Target, a lipocalin from the cane toad Rhinella marina: DVPIQPDFQEDKILGKWYGIGLASNSNWFQSKKQQLKMCTTVITPTADGNLDVVATFPKLDRCEKKSMTYIKTEQPGRFLSKSPRYGSDHVIRVVESNYDEYTLMHTIKTKGNEVNTIVSLFGRRKTLSPELLDKFQQFAKEQGLTDDNILILPQTDSCMSEV

Starting design, a 74-residue minibinder: MTQEEIEDFYEYFLIFFKEKYGEDADPSKLTFEEYKDLFIEALADADYDGLAIYMYNSPEELELLKAVWKLIKQ

Co-folded model of the target and the binder:
Amino acid sequence: DVPIQPDFQEDKILGKWYGIGLASNSNWFQSKKQQLKMCTTVITPTADGNLDVVATFPKLDRCEKKSMTYIKTEQPGRFLSKSPRYGSDHVIRVVESNYDEYTLMHTIKTKGNEVNTIVSLFGRRKTLSPELLDKFQQFAKEQGLTDDNILILPQTDSCMSEV
Amino acid sequence: MTQEEIEDFYEYFLIFFKEKYGEDADPSKLTFEEYKDLFIEALADADYDGLAIYMYNSPEELELLKAVWKLIKQ
């Protein structure tokens, strides 16, 4: 149902990405979307064959980091991530990436009986072409999300210089 | 920000705090500066559909910092 990048090459997705767009049908996203802005993430391999995804973003007066582990599955480009304290599970698919410009991701988040869809667009730079932004928005709509569910993240200089 | 949202995060903070320091740990013994550091960690840790990393320096976060501190100290 949700496509995965053909011949996904995990080594090429490593390194720094900027959050360019988000779309989700979750109530939290809809209520907070006017407060969301671009962050940076860095993807590195772990010793046990998974991916470490570290986001850097401002919280109050500091630049904070959050580390998430993407557990590799038998399907290249499909990962699992767990948030045990919060009680959620994520199934992540790299839908499409040209590796040196953009990555489009699809995530299903499950917490108890709640299931939410998240579509994410990442860029190697802080801007992407209008054509790529349209691709993201069209894909989100194909996943059942509406215009109100879709956000192009405002840029920020906060916490962007950290590697 | 509603009182319910404040109380929900307060309960989350207590879980976070006790997982870090033990079931018998008492957050009322924190200084405000110690609390603020832990509050920021807990806020960054909160999953919010994996999207909390995109929520920046909002007035709601400052309001929540103060409100949860009041609950800890009462």

The target's site is rich in basic residues, including Lys32, Lys59, Arg62, Lys66, Arg85 and Lys109, interspersed with nonpolar surfaces at Trp28, Phe57, Leu60 and Tyr86. The binder meets it with three helices and a long loop. All structures and binding changes here are computed, not measured. Replacements are in the binder, and the residues they touch are the target's.

## Mutant 1

Alanine 52 to glutamate comes with glutamate 60 to glutamine. Ala52's backbone hydrogen-bonds to Lys59, while Glu60 bonds with Lys32 and Gln35. Introduced into the starting design, the pair produces a large predicted loss in binding. No reliable pose emerges; glutamate may crowd a loop position that held only a methyl group.

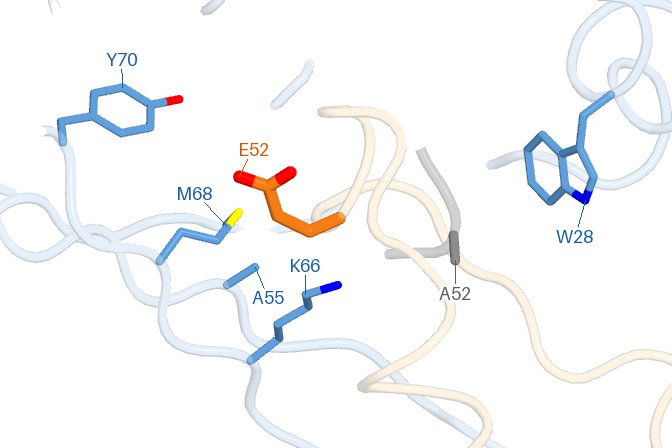
Alanine 52 to glutamate overlaid on the earlier pose near Trp28, Lys66 and Met68, with the old side chain gray, the new orange and target residues blue. Each close-up shows one of several predicted models, with close polar atoms joined by dashes; only those that persist from model to model count as bonds in the text.

## Mutant 2

The loop takes leucine 51 to proline, isoleucine 53 to tyrosine, methionine 55 to phenylalanine and tyrosine 56 to leucine. Their contacts include Trp28, Phe57, Gln35 and Pro58, respectively. With these in place, the modelled binder plausibly binds much worse. Its placement is uncertain, but tyrosine may be too bulky at 53.

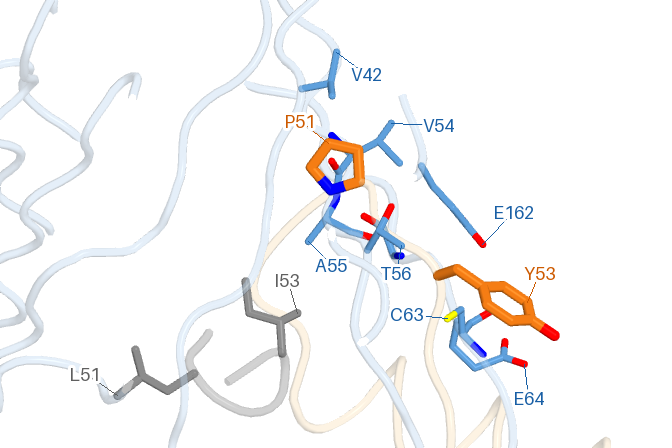
Isoleucine 53 to tyrosine and leucine 51 to proline overlaid on the earlier pose near Ala55, Glu64 and Lys66.

## Mutant 3

Leucine 43 to aspartate joins leucine 51 to aspartate. Leu43 lies against Lys59, and Leu51 against Leu22, Trp28 and Phe29. On this prediction, binding would be weaker. The pose is unresolved, though burying a charge in that hydrophobic patch is probably costly.

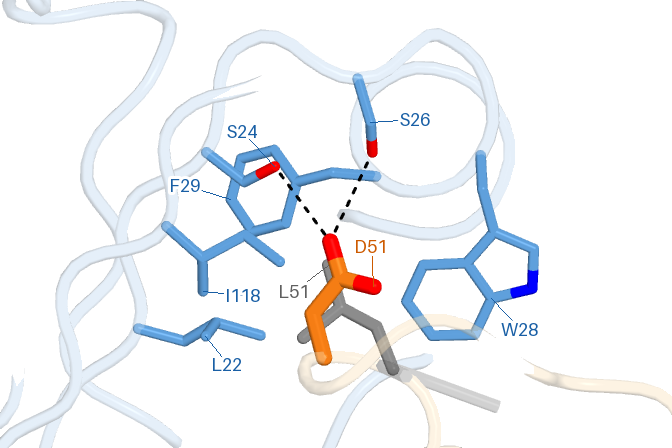
Leucine 51 to aspartate beside Leu22, Trp28 and Phe29.

## Mutant 4

Tyrosine 48 to methionine accompanies glycine 50 to leucine. Tyr48 rests on Trp28 and Tyr86, and Gly50 grazes His90. The predicted interaction suffers, with no dependable pose. Losing the tyrosine or restricting the glycine's backbone could each be responsible.

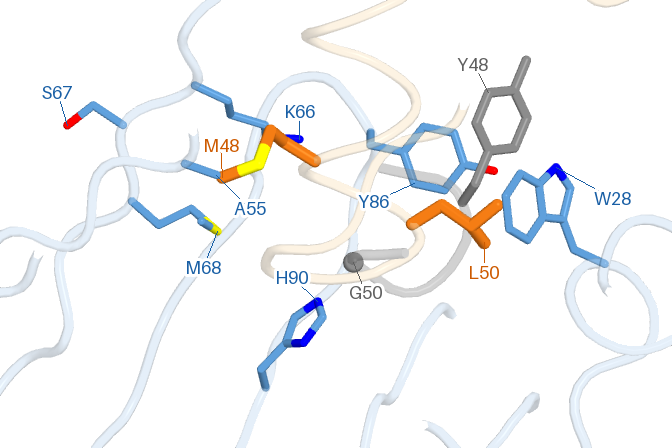
Tyrosine 48 to methionine and glycine 50 to leucine overlaid on the earlier pose near Trp28, Tyr86 and His90.

## Mutant 5

The helices take glutamate 5 to methionine, phenylalanine 16 to tyrosine, leucine 43 to phenylalanine and leucine 65 to alanine. Phe16 contacts Arg85 and Leu43 contacts Lys59; Glu5 and Leu65 only brush Lys32 and Leu60. Together they produce a large predicted loss in binding. The complex is too uncertain to suggest a cause.

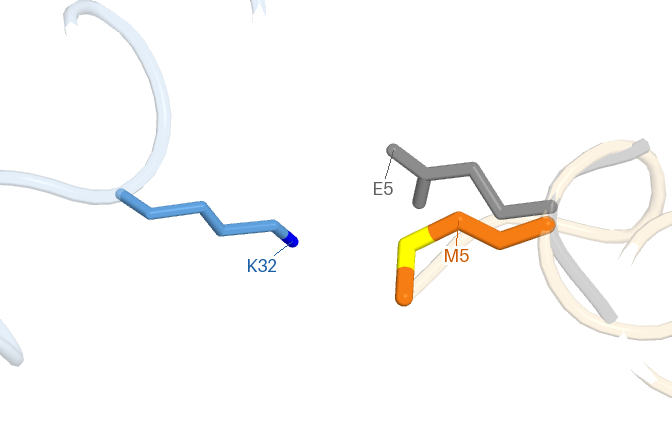
Glutamate 5 to methionine overlaid on the earlier pose near Lys32.

## Mutant 6

Tyrosine 48 to phenylalanine is paired with glutamate 61 to glutamine. Tyr48 touches Trp28 and Tyr86, and Glu61 forms a salt bridge with Lys59. The modelled binder plausibly binds worse, and has no well-defined pose. Both position 48 variants so far lack the hydroxyl, which may matter, although the contacts do not show why.

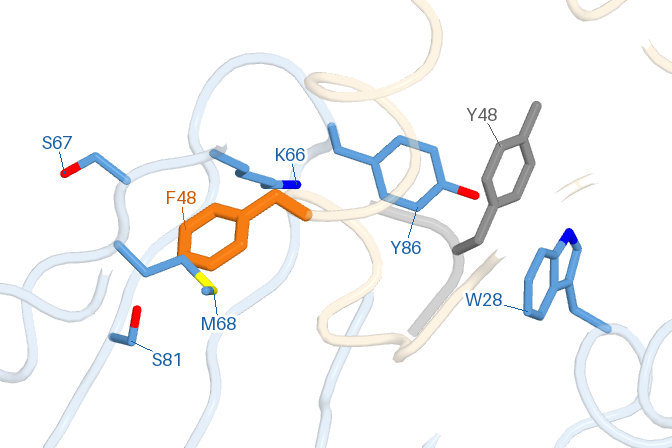
Tyrosine 48 to phenylalanine overlaid on the earlier pose near Trp28, Lys66 and Tyr86.

## Mutant 7

Aspartate 45 to glutamate and aspartate 47 to glutamate lengthen two loop acids. Asp45 bonds with Lys66 and Arg85, and Asp47 with Ser88 and His90. On this prediction, binding would be much weaker. No trustworthy pose results; since charge is conserved, side-chain length probably matters.

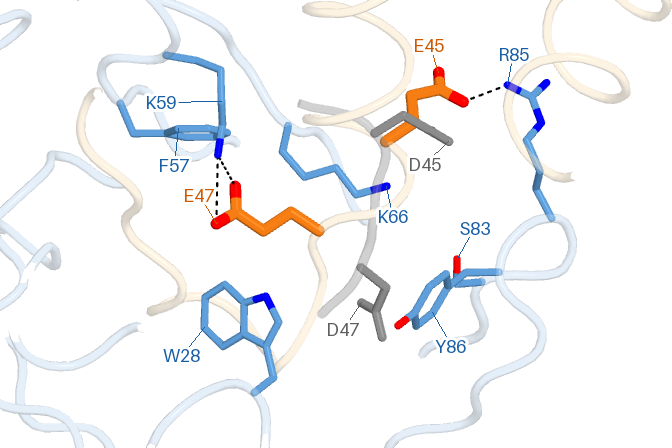
Aspartates 45 and 47 to glutamate near Lys66, Arg85 and Tyr86.

## Mutant 8

Tyrosine 56 to histidine comes with serine 58 to tyrosine. Tyr56 contacts Gln35, Lys37, Met38, Pro58 and Thr156, while Ser58 hydrogen-bonds to Gln35. The predicted interaction benefits, and this mutant becomes the current lead.

His56 keeps those contacts except Met38. Tyr58 settles against Leu60, and the binder's Asn57 takes over bonding to Gln35. Covering the leucine with an aromatic ring may help, though neither replacement is tested alone.

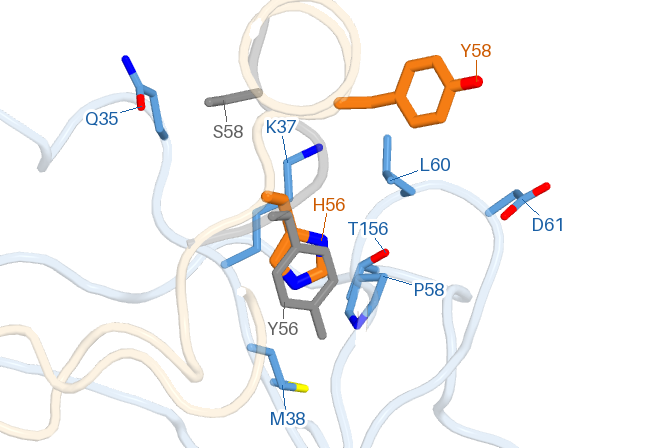
Tyrosine 56 to histidine and serine 58 to tyrosine near Gln35, Lys37, Pro58 and Leu60.

## Mutant 9

Glutamate 60 to tryptophan joins glutamate 61 to glutamine. Glu60 now only skims Lys32 and Gln35; Glu61 pairs with Lys59 and bonds to Leu60's backbone. Introduced into the current lead, they produce a predicted gain in binding, and both are kept.

Trp60 lies against Lys32, whose long, charged side chain may suit an indole ring. Gln61 gives up the salt bridge but retains the backbone bond. Its presence in mutant 6 too suggests that its partners matter.

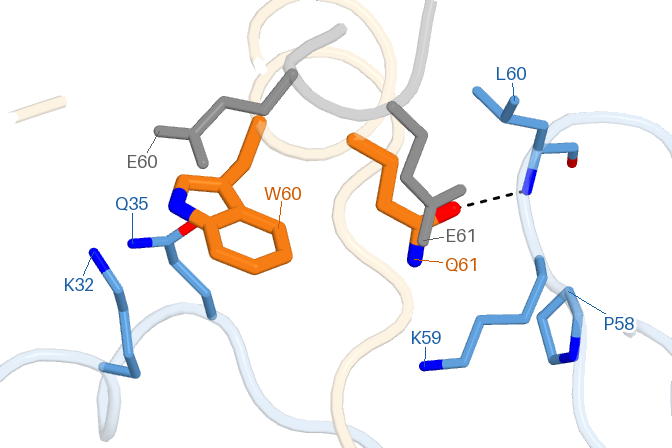
Glutamate 60 to tryptophan and glutamate 61 to glutamine near Lys32, Lys59 and Leu60.

## Mutant 10

The loop takes alanine 46 to proline, leucine 51 to proline, isoleucine 53 to alanine and asparagine 57 to aspartate. Ala46 contacts Lys66 and Tyr86, Leu51 the patch around Trp28, Ile53 the surface around Phe57 and Lys66, and Asn57 Gln35. The modelled binder plausibly binds better, so all four enter the current lead.

Pro46 makes little contact, Pro51 retains only Trp28, and Asp57 stays on Gln35. Ala53 touches Lys66 and bonds through its backbone to Lys59, while the binder's Asp8 gains a hydrogen bond to Tyr86. The prolines may stiffen the loop into a useful shape. Pro51 also appeared in mutant 2, so it was probably not the sole problem there.

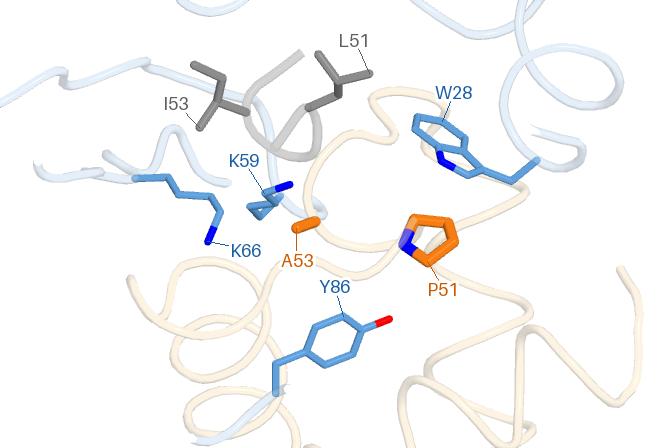
Leucine 51 to proline and isoleucine 53 to alanine near Trp28, Lys59 and Lys66, with the old binder overlaid on the new pose.

## Mutant 11

The replacements are tyrosine 12 to arginine, glutamate 19 to serine, aspartate 45 to glutamate and tyrosine 54 to histidine. The first three contact Arg85, both acids through salt bridges; Tyr54 now rests on Phe57 and Lys66. On this prediction, binding would be much weaker.

The pose shifts: Arg12 and Ser19 have no stable partners, Glu45 switches to Lys32, and His54 stays on Phe57 while bonding to Lys37 and Lys66. Dismantling the contacts around Arg85 is a likely cause.

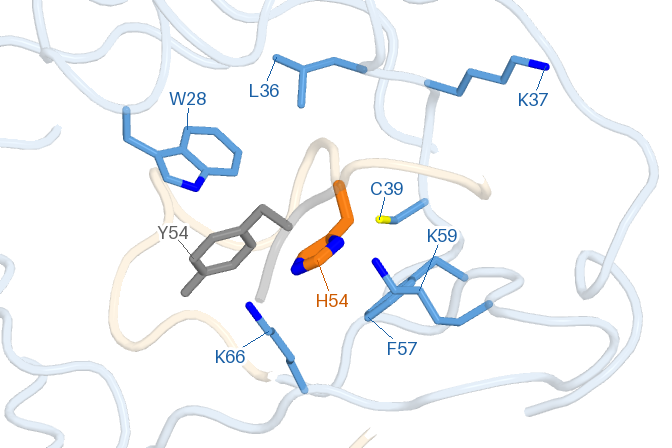
Tyrosine 54 to histidine near Lys37, Phe57 and Lys66.

## Mutant 12

Aspartate 49 to alanine accompanies tyrosine 58 to glutamate. Asp49 bonds with Ser88, His90 and Lys109, and Tyr58 covers Leu60. The predicted interaction suffers greatly, leaving no credible pose. Alanine cannot make those side-chain bonds, and glutamate probably suits the leucine poorly.

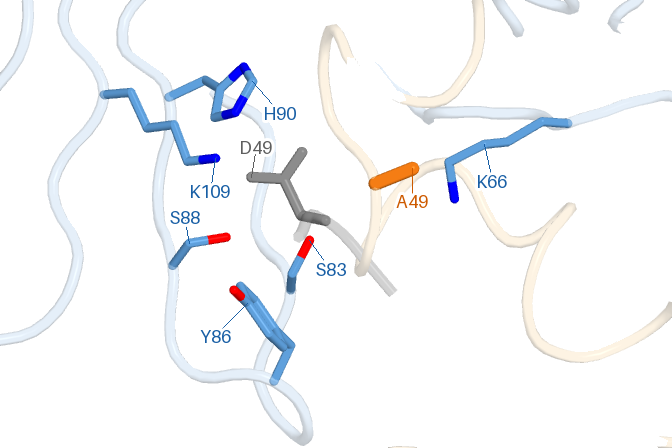
Aspartate 49 to alanine overlaid on the earlier pose near Ser88, His90 and Lys109.

## Mutant 13

Aspartate 49 to serine comes with alanine 53 to proline. Asp49 pairs with Lys109, while Ala53 touches Lys66 and bonds to Lys59. The pair produces a large predicted loss in binding, with the pose undetermined. Serine lacks the charge and proline constrains the backbone; either could explain it.

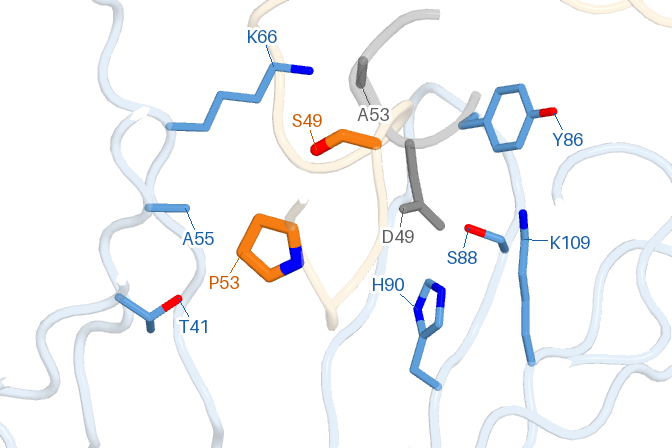
Aspartate 49 to serine and alanine 53 to proline near Lys66, His90 and Lys109.

## Mutant 14

This mutant combines glutamate 5 to leucine, lysine 36 to alanine, aspartate 47 to tyrosine and alanine 53 to lysine. Glu5 and Asp47 form salt bridges with Lys32 and Arg85; Lys36 touches Leu60, and Ala53 Lys59 and Lys66. The modelled binder plausibly binds much worse and cannot be placed reliably. Removing two acids and putting lysine among target lysines probably both hurt.

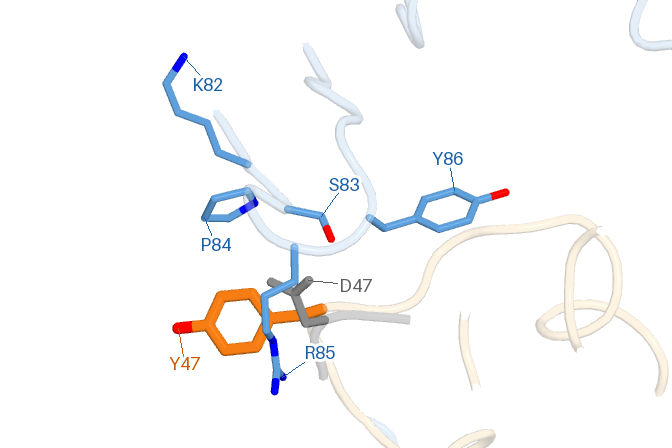
Aspartate 47 to tyrosine beside Ser83, Pro84, Arg85 and Tyr86.

## Mutant 15

Aspartate 47 to glutamate joins aspartate 57 to glycine. Asp47 pairs with Arg85 and bonds to the backbone of Arg85 and Tyr86; Asp57 touches Gln35. On this prediction, binding would be much weaker.

Glu47 loses the salt bridge and the Tyr86 bond, Gly57 has no lasting contact, and the binder's Glu19 and Asp37 lose their salt bridges too. As in mutant 7, glutamate may be too long, though glycine could also loosen the loop.

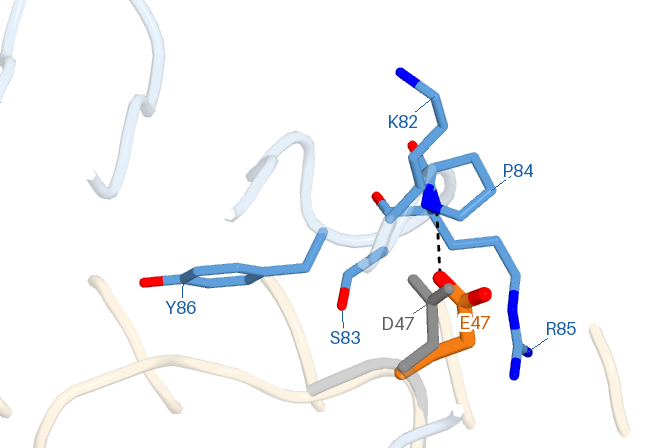
Aspartate 47 to glutamate beside Ser83, Arg85 and Tyr86.

## Mutant 16

Tyrosine 12 to glutamate accompanies tyrosine 48 to valine. Both tyrosines rest on Tyr86; Tyr12 also touches Arg85, and Tyr48's backbone bonds to Lys66. The predicted interaction suffers greatly.

The binder shifts, leaving Glu12 without a steady partner and Val48 against Trp28 and Lys109. Neither charge tried at position 12 holds contact, suggesting that the ring matters.

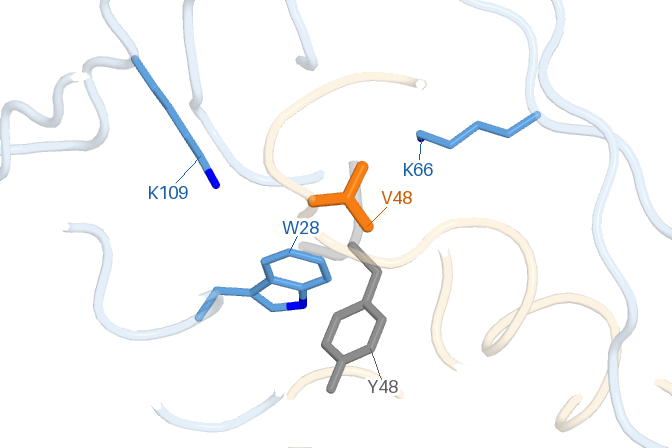
Tyrosine 48 to valine near Trp28, Lys66 and Lys109, with the old binder overlaid on the new pose.

## The final design

The best design is mutant 10, which also carries the replacements of mutants 8 and 9: MTQEEIEDFYEYFLIFFKEKYGEDADPSKLTFEEYKDLFIEALADPDYDGPAAYMHDYPWQLELLKAVWKLIKQ

Its interface is confidently modelled, and it is predicted to bind far better than the start.

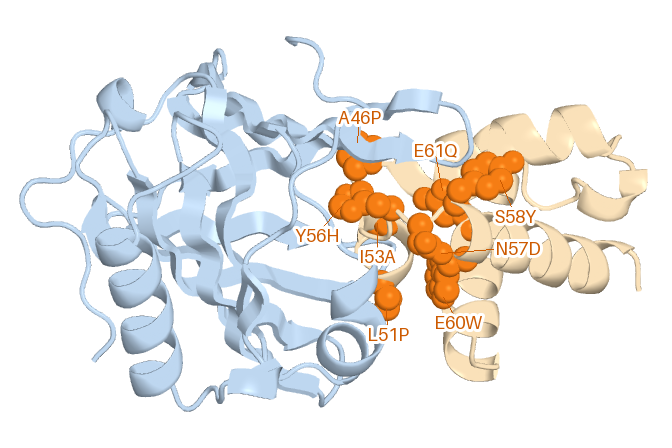
The final complex, with the target pale blue, the binder pale orange and side chains differing from the start as orange spheres.

Every mutant combines replacements, so individual preferences remain inferences. The predictions favor binder acids facing the target's basic residues: Glu19, Asp45 and Asp47 around Arg85, and Asp49 at Lys109 and His90. They also favor aromatic rings, with binder Tyr12 and Tyr48 on the target's Tyr86, Tyr54 on Phe57, Tyr58 on Leu60 and Trp60 on Lys32. The best loop has prolines at 46 and 51, a small residue at 53 and histidine at 56.

In the binder, the predictions argue against lengthening Asp45 or Asp47, neutralizing Asp49, replacing Tyr12 or Tyr48, putting a bulky residue or proline at 53, or placing an acid against the target's Trp28 patch or Leu60 side chain.